Mutations in a minibinder against a bacterial HEPN domain-containing protein

Target, the HEPN domain-containing protein: MLKHAKSWLTNLDRASDDRKEHSVRAVRNVIIASRETAVYMRSMKDTGNQSHETEAHLSILWTELSFALQDIGITKLAKRCQIKGMHWANPNHYDEDFLQKADVGLERMEKLANEILVQINR

Starting binder: SDEEFDKRMDKFEKAFDKLEKKYEKAKEKGKLSMKFLKKAIKVFAGFLNIEFDEDFDFEDVDEDD

A model of the two together, with the target as the first chain:
């Protein structure tokens, strides 16, 4: 019997349905935080302009990612994401070099994360 | 430092390559587990925090299981 289309769900039980929802939320939050951060860093590099509204939004995205990571037991990285959320709320620090050094890795990561979401939601 | 960042980037690339291979095997078998999802999220979140150079080791992602 061919079960490939349904086997994505056969490794889950009722208790894991909550963990599946938490994991999907975490993957979504990774994609959103990654994309919005990269866009803003590029905009800042290109224009030299800071946007307090965008930084407030990034603070929220990174904090939401922290909560999603805590919900699935990834506590060390959740603390790091919380710190980044606090850093975005304080406009005196920028990791402008992060985009320059890591943009290929961010792109690869986003592509794989989106593929995972497609597979989960089918 | 730049040297430490480059080392962490190299470790990320190796961990990401391993994750991609695991994903392709899981996709081929039609079996994407919660264990794999947690592993993927750790690699992703670890990369987003790669400038924090403390003790995160991309090669040890599997050990928390």
């Amino acid at each position: 019997m061919l079960k490939h289309a349904k086997s994505w769900l056969t490794n889950l039980d009722r208790a894991s349905d909550d963990r599946k929802e938490h994991s999907v939320r975490a993957v979504r939050n990774v994609i959103i935080a990654s994309r919005e951060t990269a866009v803003y860093m590029r905009s800042m590099k290109d224009t030299g302009n800071q946007s307090h509204e965008t930084e407030a939004h990034l603070s929220i995205l990174w904090t939401e990612l922290s909560f999603a990571l805590q919900d699935i037991g990834i506590t060390k990285l959740a603390k790091r994401c919380q710190i980044k959320g606090m850093h975005w709320a304080n406009p005196n620090h920028y990791d402008e070099d992060f985009l320059q050094k890591a943009d290929v890795g961010l792109e690869r990561m986003e592509k794989l994360a989106n593929e995972i979401l497609v597979q989960i939601n089918r | 430092s730049d040297e430490e960042f480059d080392k962490r980037m190299d470790k990320f690339e190796k961990a990401f390559d391993k994750l991609e291979k695991k994903y392709e095997k899981a996709k081929e078998k039609g079996k994407l587990s919660m264990k794999f999802l947690k592993k993927a999220i750790k690699v992703f979140a670890g990369f987003l925090n790669i400038e924090f150079d403390e003790d995160f080791d991309f090669e040890d992602v599997d050990e928390d299981d």

All structures and binding outcomes here are computational predictions, not measurements.

Variant 1. The starting binder is the first template, the design to beat. M34P, in its second helix, replaces a methionine lying against target L12 and R19. Predicted verdict: inconsequential. Proline still touches R19 but not L12, and binder L32 leaves target W8, so these contacts seem to contribute little. The template stays.

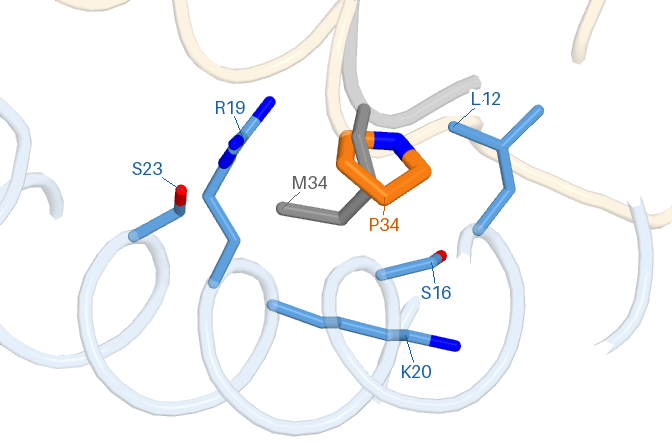
M34P with target L12, S16, R19, K20 and S23; in close-ups the old side chain is gray, the new one orange and target residues blue. Each close-up shows one of several predicted models, with close polar atoms joined by dashes; the text goes by what most predictions agree on, which may be fewer bonds.

Variant 2. F52A removes a ring at the end of helix 2 that rests on target R80, I83 and K84. Against the target, the F52A form is predicted to perform better than the template. Alanine keeps only K84, and binder L37 loses target S23. A bulky aromatic group may sit poorly beside these basic side chains. F52A is carried forward.

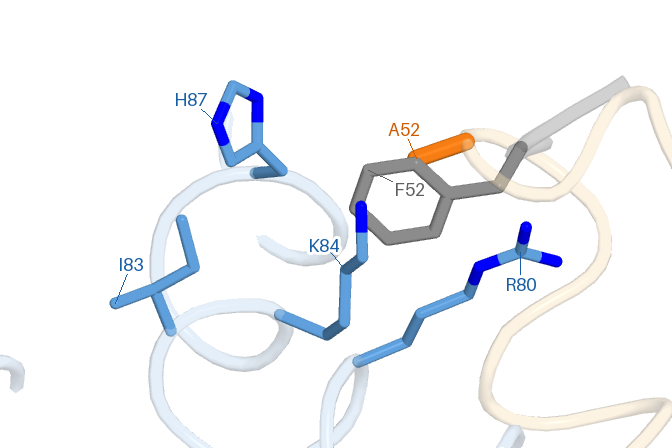
F52A with target R80, I83, K84 and H87.

Variant 3. E20Y replaces the helix 1 glutamate paired with target R108, and F44L replaces the helix 2 ring set among target V30, M109, L112, A113 and I116. Under these mutations, predicted affinity moves sharply downward. No reliable bound arrangement emerges. Losing the salt bridge or underfilling the hydrophobic pocket could each be responsible, and neither mutation is kept.

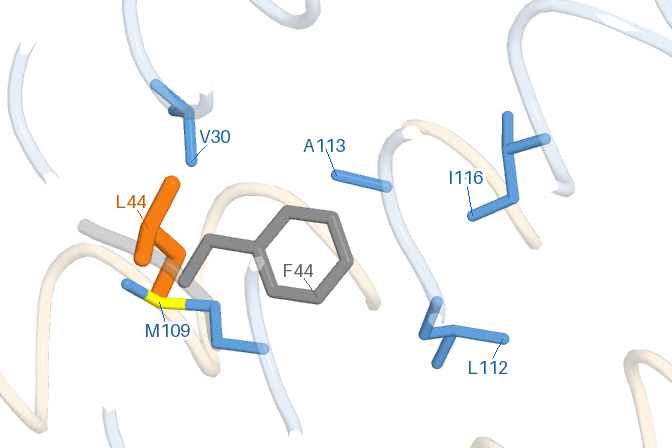
F44L laid onto the template's pose, with target V30, M109, L112, A113 and I116.

Variant 4. A45I enlarges a helix 2 alanine facing target L69 and L77, while D55A removes a loop salt bridge to target R80. Built from the template, this variant is predicted to be much the weaker binder. I45 adds target V30, L65 and C81, and A55 meets target M41. The pose shifts, with binder I41 losing target S23 and A26. Isoleucine may wedge the helix out of place, though the missing charge could also matter. Both are dropped.

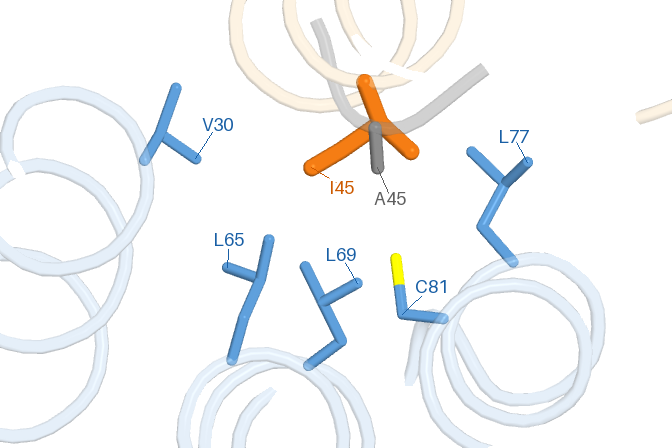
A45I with target V30, L65, L69, L77 and C81.

Variant 5. M34P is paired with L48A in helix 2. In the template, M34 touches target R19 and K20, and L48 touches target W62 and M109. Computed verdict on the pair: beneficial. P34 retains R19, A48 retains W62, and binder L37 regains target S23. The helix may settle more easily with a smaller residue at 48, but L48A is not tested alone, and proline's earlier neutrality was on a different template. Both are carried forward.

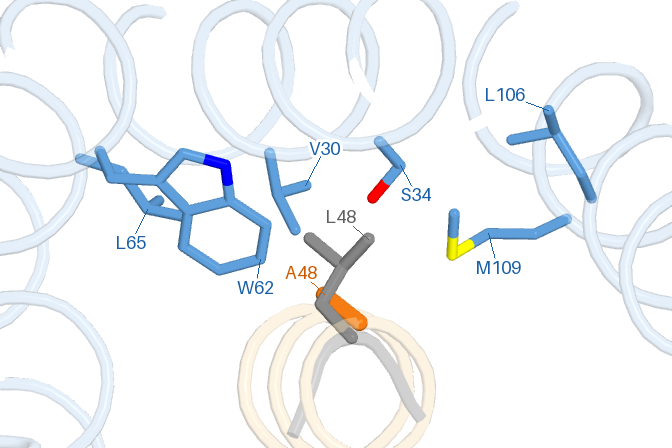
L48A with target V30, S34, W62, L65, L106 and M109.

Variant 6. D60E lengthens an acidic residue in binder helix 3 that has no lasting contact with the target. The D60E form is predicted to perform on a par with the template. Glutamate finds no steady partner either, consistent with a conservative change outside the interface. D60 stays.

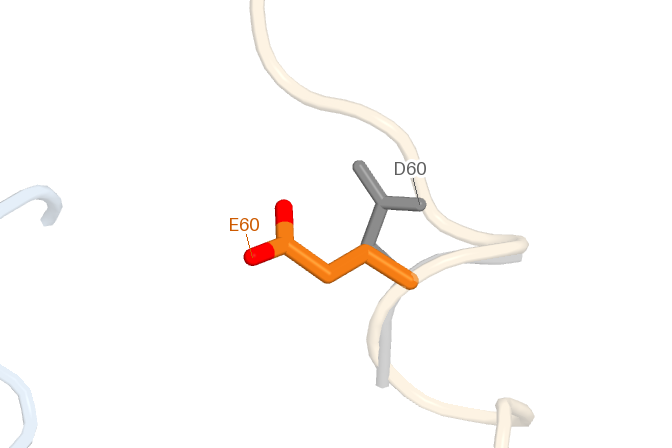
D60E, with no target residue near enough to draw.

Variant 7. K27L changes a helix 1 lysine that grazes target Q119, and E54D shortens a loop residue with no regular partner. Under this pair, modelled affinity hardly moves. L27 rests on Q119, D54 forms a salt bridge with target R80, and binder E24 no longer sits near the like charge of target E115. These apparent gains may be too exposed to water to count for much. Neither mutation is kept.

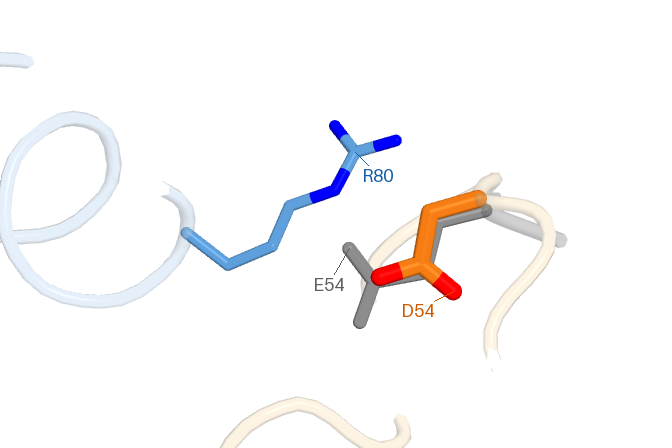
E54D with target R80.

Variant 8. F47Y and E51Q both alter helix 2. F47 lies against target A102, G105, L106 and M109, while E51 pairs with target K84, hydrogen-bonds to Y94 and touches F98. The resulting variant is predicted to be neither stronger nor weaker than the template. Y47 hydrogen-bonds to the target backbone at A102 and L106, Q51 moves to target S34 and T37, and binder E54 takes over the K84 salt bridge. The exchanged polar contacts may roughly balance. The template stands.

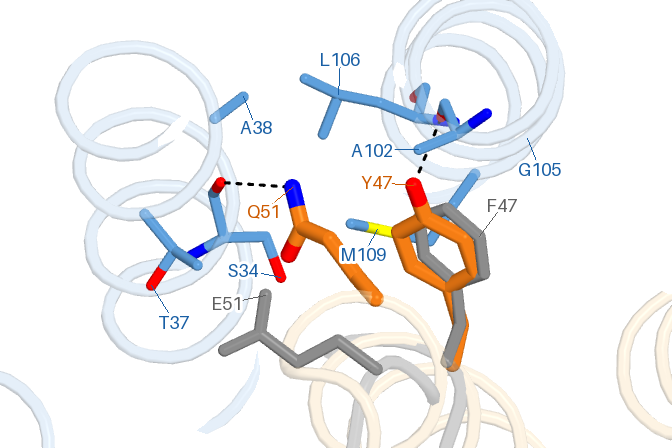
E51Q and F47Y, with the old binder laid onto the new pose, beside target S34, T37, A102, L106 and M109.

Variant 9. F12Y changes a helix 1 ring that just reaches target G105, and I41M changes a helix 2 residue nestled among target S23, A26, V27, I72 and I74. Predicted verdict: strongly detrimental. Y12 remains marginal, M41 trades S23 and I74 for target V30 and L69, and binder P34 and L37 lose target R19 and S23, respectively. Flexible methionine may brace this pocket less well than branched isoleucine, though a cost from the new hydroxyl cannot be excluded. Both are dropped.

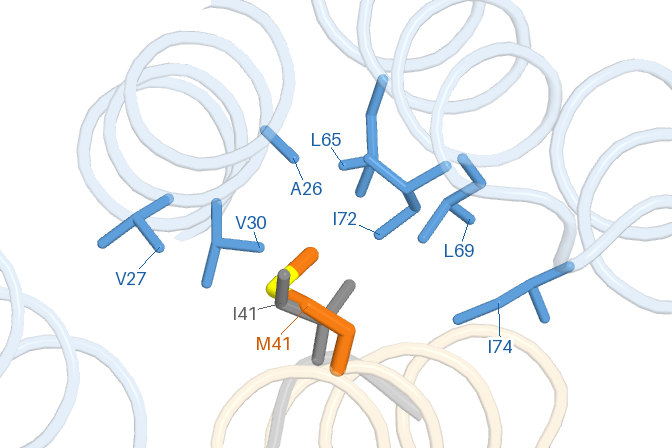
I41M with target A26, V27, V30, L69, I72 and I74.

Variant 10. E13D shortens a helix 1 glutamate in faint contact with target R108. The E13D form is expected to perform about as well as the template. Aspartate makes a salt bridge to R108, perhaps redundant because binder D17 and E20 already engage that arginine. E13 stays.

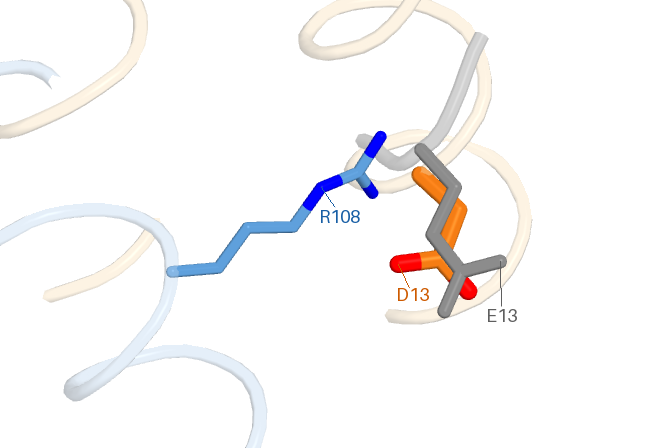
E13D with target R108.

Variant 11. L37V trims a helix 2 leucine touching target S23 and I120. Under L37V, computed affinity is essentially unchanged. Valine holds I120 and releases S23, suggesting that a smaller hydrophobic side chain suffices here. The template keeps L37.

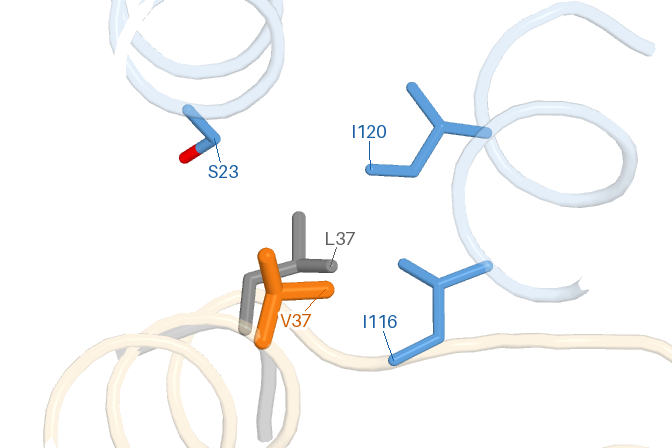
L37V with target S23, I116 and I120.

Variant 12. L19F puts a ring in helix 1 where leucine meets target L112. Toward the target, this variant is predicted to be by far the weaker binder. F19 still meets L112 and binder K27 gains a salt bridge to target E115, but binder Y23 loses target Q119 and binder L32 loses target I116. The extra bulk plausibly disturbs neighbouring packing. L19 stays.

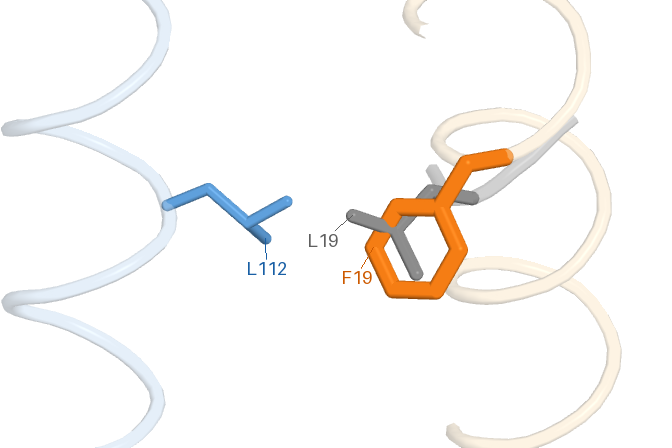
L19F with target L112.

Variant 13. I41A and N49S shrink side chains in helix 2. I41 occupies the pocket of target S23, A26, V27, I72 and I74, whereas N49 only brushes target W62, L77, R80 and C81. Modelled verdict: severely detrimental. The binder can no longer be placed with confidence. Emptying the pocket around I41 is the likelier cause, in line with variant 9, although neither variant isolates that position. Both mutations are dropped.

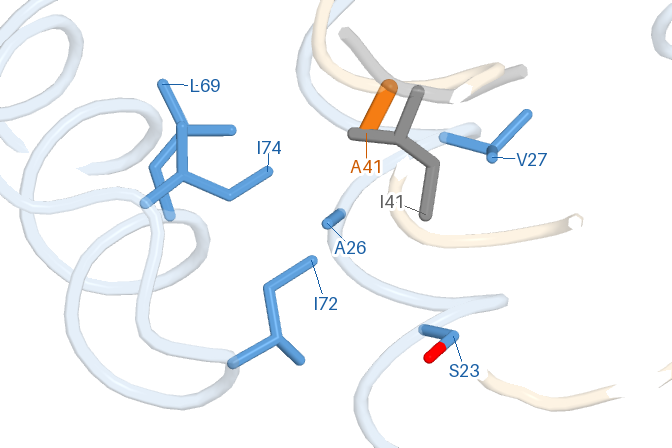
I41A with target S23, A26, V27, L69, I72 and I74.

Variant 14. F47N replaces the helix 2 ring covering target A102, G105, L106 and M109, and F56M replaces a loop ring on target L77. This form is predicted to perform far worse than the template. Its pose is too uncertain for contacts to be read. Small, polar asparagine probably cannot cover the nonpolar patch as phenylalanine or tyrosine does, and F56M may add to the loss. Both rings stay.

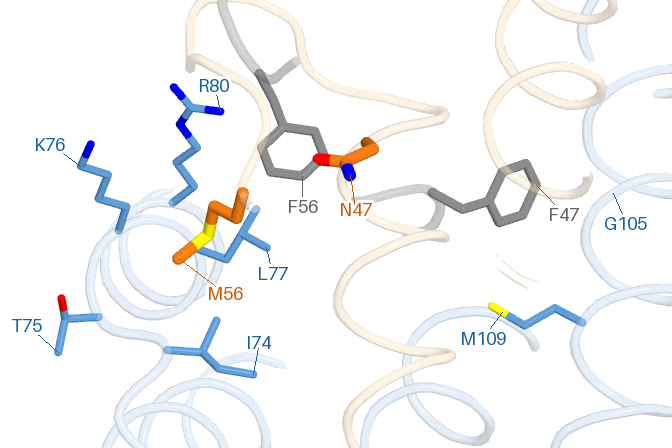
F47N and F56M laid onto the template's pose, with target I74, L77, R80, G105 and M109.

Variant 15. A48L restores leucine in helix 2 where alanine touches only target W62, and D53G removes a loop side chain with no stable target contact. Under these mutations, predicted affinity moves upward. L48 now reaches target V30, A33 and S34 as well as W62, and the G53 backbone hydrogen-bonds to target Y94. Binder K38, A52 and E54 gain target I72, W88 and K84, respectively, while binder L37 loses target S23 and binder A45 loses target L69. Glycine allows backbone angles that other residues disfavor and may let the loop turn closer to the target, but its share is not separated from leucine's. Both are carried forward.

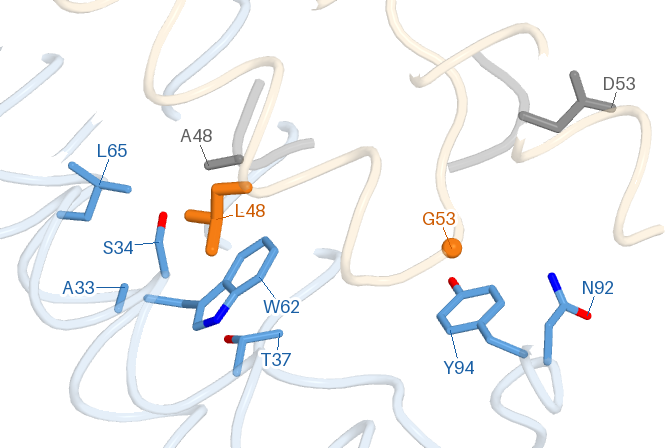
A48L and D53G with target A33, S34, W62, N92 and Y94.

Variant 16. A45Y and F47Y place tyrosines in helix 2, where A45 touches target L77 and F47 touches target S34, A102, G105, L106 and M109. Compared with the template, this variant is computed to be a much weaker binder. Y45 spreads onto target L65, L69 and C81, and Y47 hydrogen-bonds to the backbone of L106. Binder E51 loses target S34 and T37, and binder A52 loses its backbone bond to target K84. Since F47Y is tolerated in variant 8, crowding at 45 is the more plausible cause, echoing variant 4. Neither is kept.

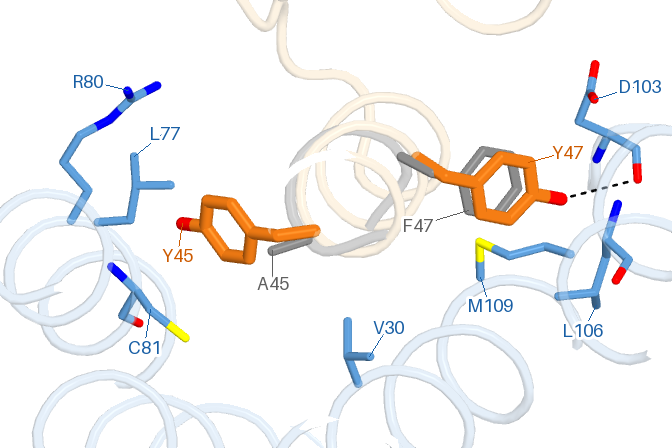
F47Y and A45Y with target V30, L77, C81, L106 and M109.

Variant 17. A52E adds a charge at the end of helix 2, where alanine sits against target W62 and W88 and makes a backbone hydrogen bond to target K84. Predicted verdict: strongly detrimental. E52 leaves the tryptophans to touch target R80 and form a salt bridge with K84. Farther off, binder D6 and Y23 lose their bonds to target K101 and E115. Taken with variant 2, this suggests that the site suits a small side chain more than a large one, even of complementary charge. A52 stays.

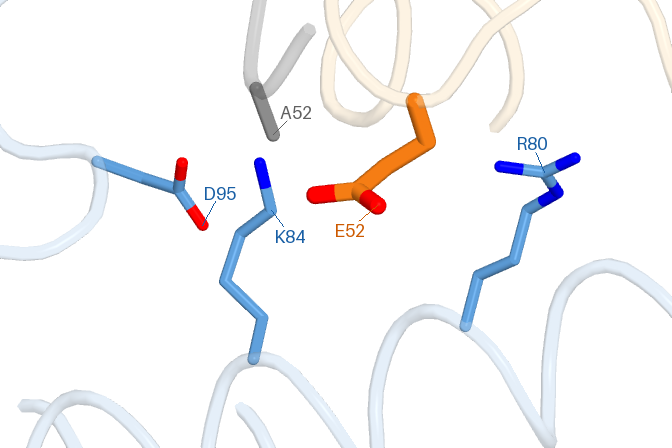
A52E, with the old binder laid onto the new pose, beside target R80, K84 and D95.

Variant 18. F36I and E51Q fall near opposite ends of helix 2, where F36 touches target I116 and E51 lies along target S34, T37 and A38. This form is predicted to perform worse than the template. I36 makes no steady contact, Q51 hydrogen-bonds to S34, binder Y23 loses its links to target E115 and Q119, and binder A52 leaves target W88. Loss of the ring may matter more, as E51Q is tolerated in variant 8, albeit in a different setting. Both are dropped.

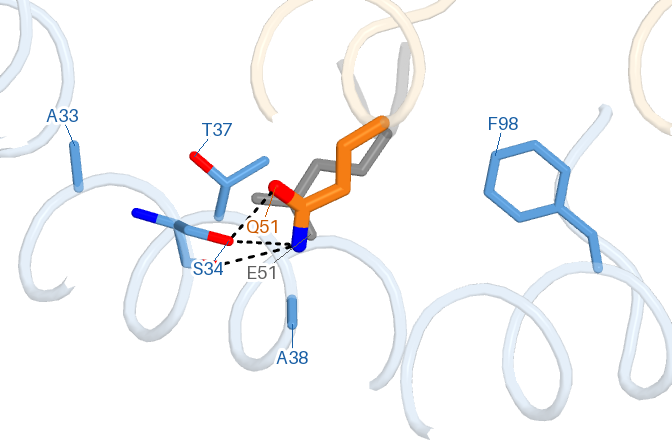
E51Q with target A33, S34, T37, A38 and F98.

Variant 19. L48S puts a small polar residue in helix 2 where leucine contacts target V30, A33, S34 and W62. Under L48S, expected affinity stays about level. Serine keeps W62 and hydrogen-bonds to S34, while binder N49 and A52 settle against target W62 and K84. These contacts may offset the lost hydrophobic packing. The tolerance also hints that variant 15 owes more to glycine than to leucine. The template keeps L48.

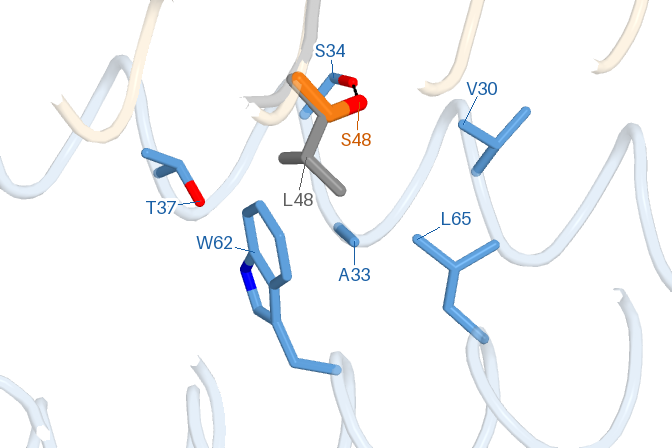
L48S with target V30, A33, S34, T37, W62 and L65.

The best design overall is variant 15, which differs from the start by M34P, F52A and D53G. It is predicted to bind far better than the starting binder, and its interface is modelled with confidence.

Final sequence: SDEEFDKRMDKFEKAFDKLEKKYEKAKEKGKLSPKFLKKAIKVFAGFLNIEAGEDFDFEDVDEDD

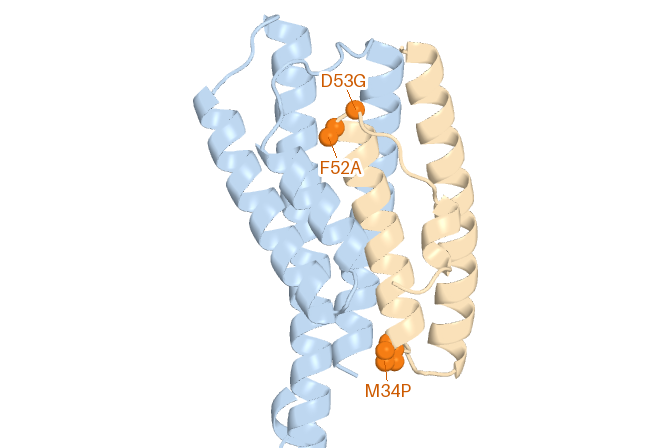
The whole final complex, with the target pale blue, the binder pale orange and the side chains that differ from the start as orange spheres.

Against this target, the predictions favor a hydrophobic face on binder helix 2. Branched I41 fits the pocket around target A26, V27, I72 and I74, F44 sits among target V30, M109, L112 and I116, and an aromatic ring at 47 covers target G105, L106 and M109. Binder F36 appears to support them at target I116. The evidence for these positions comes from paired mutations, so their individual weights are inferred. On helix 1, leucine is favored over phenylalanine at 19, and the best design retains D17 and E20 opposite target R108.

The predictions also favor small residues where the binder comes close to the target: alanine at 52, and probably alanine at 45 and glycine at 53. Binder positions 34, 37 and 48 are more forgiving. They argue against extra bulk at 19, 45 or 52, glutamate at 52, and shrinking the side chains at 41, 44 or 47. Added salt bridges to target R80, K84 or R108 are not by themselves a sign of better predicted binding, and seem to matter less than preserving the fit of the hydrophobic face.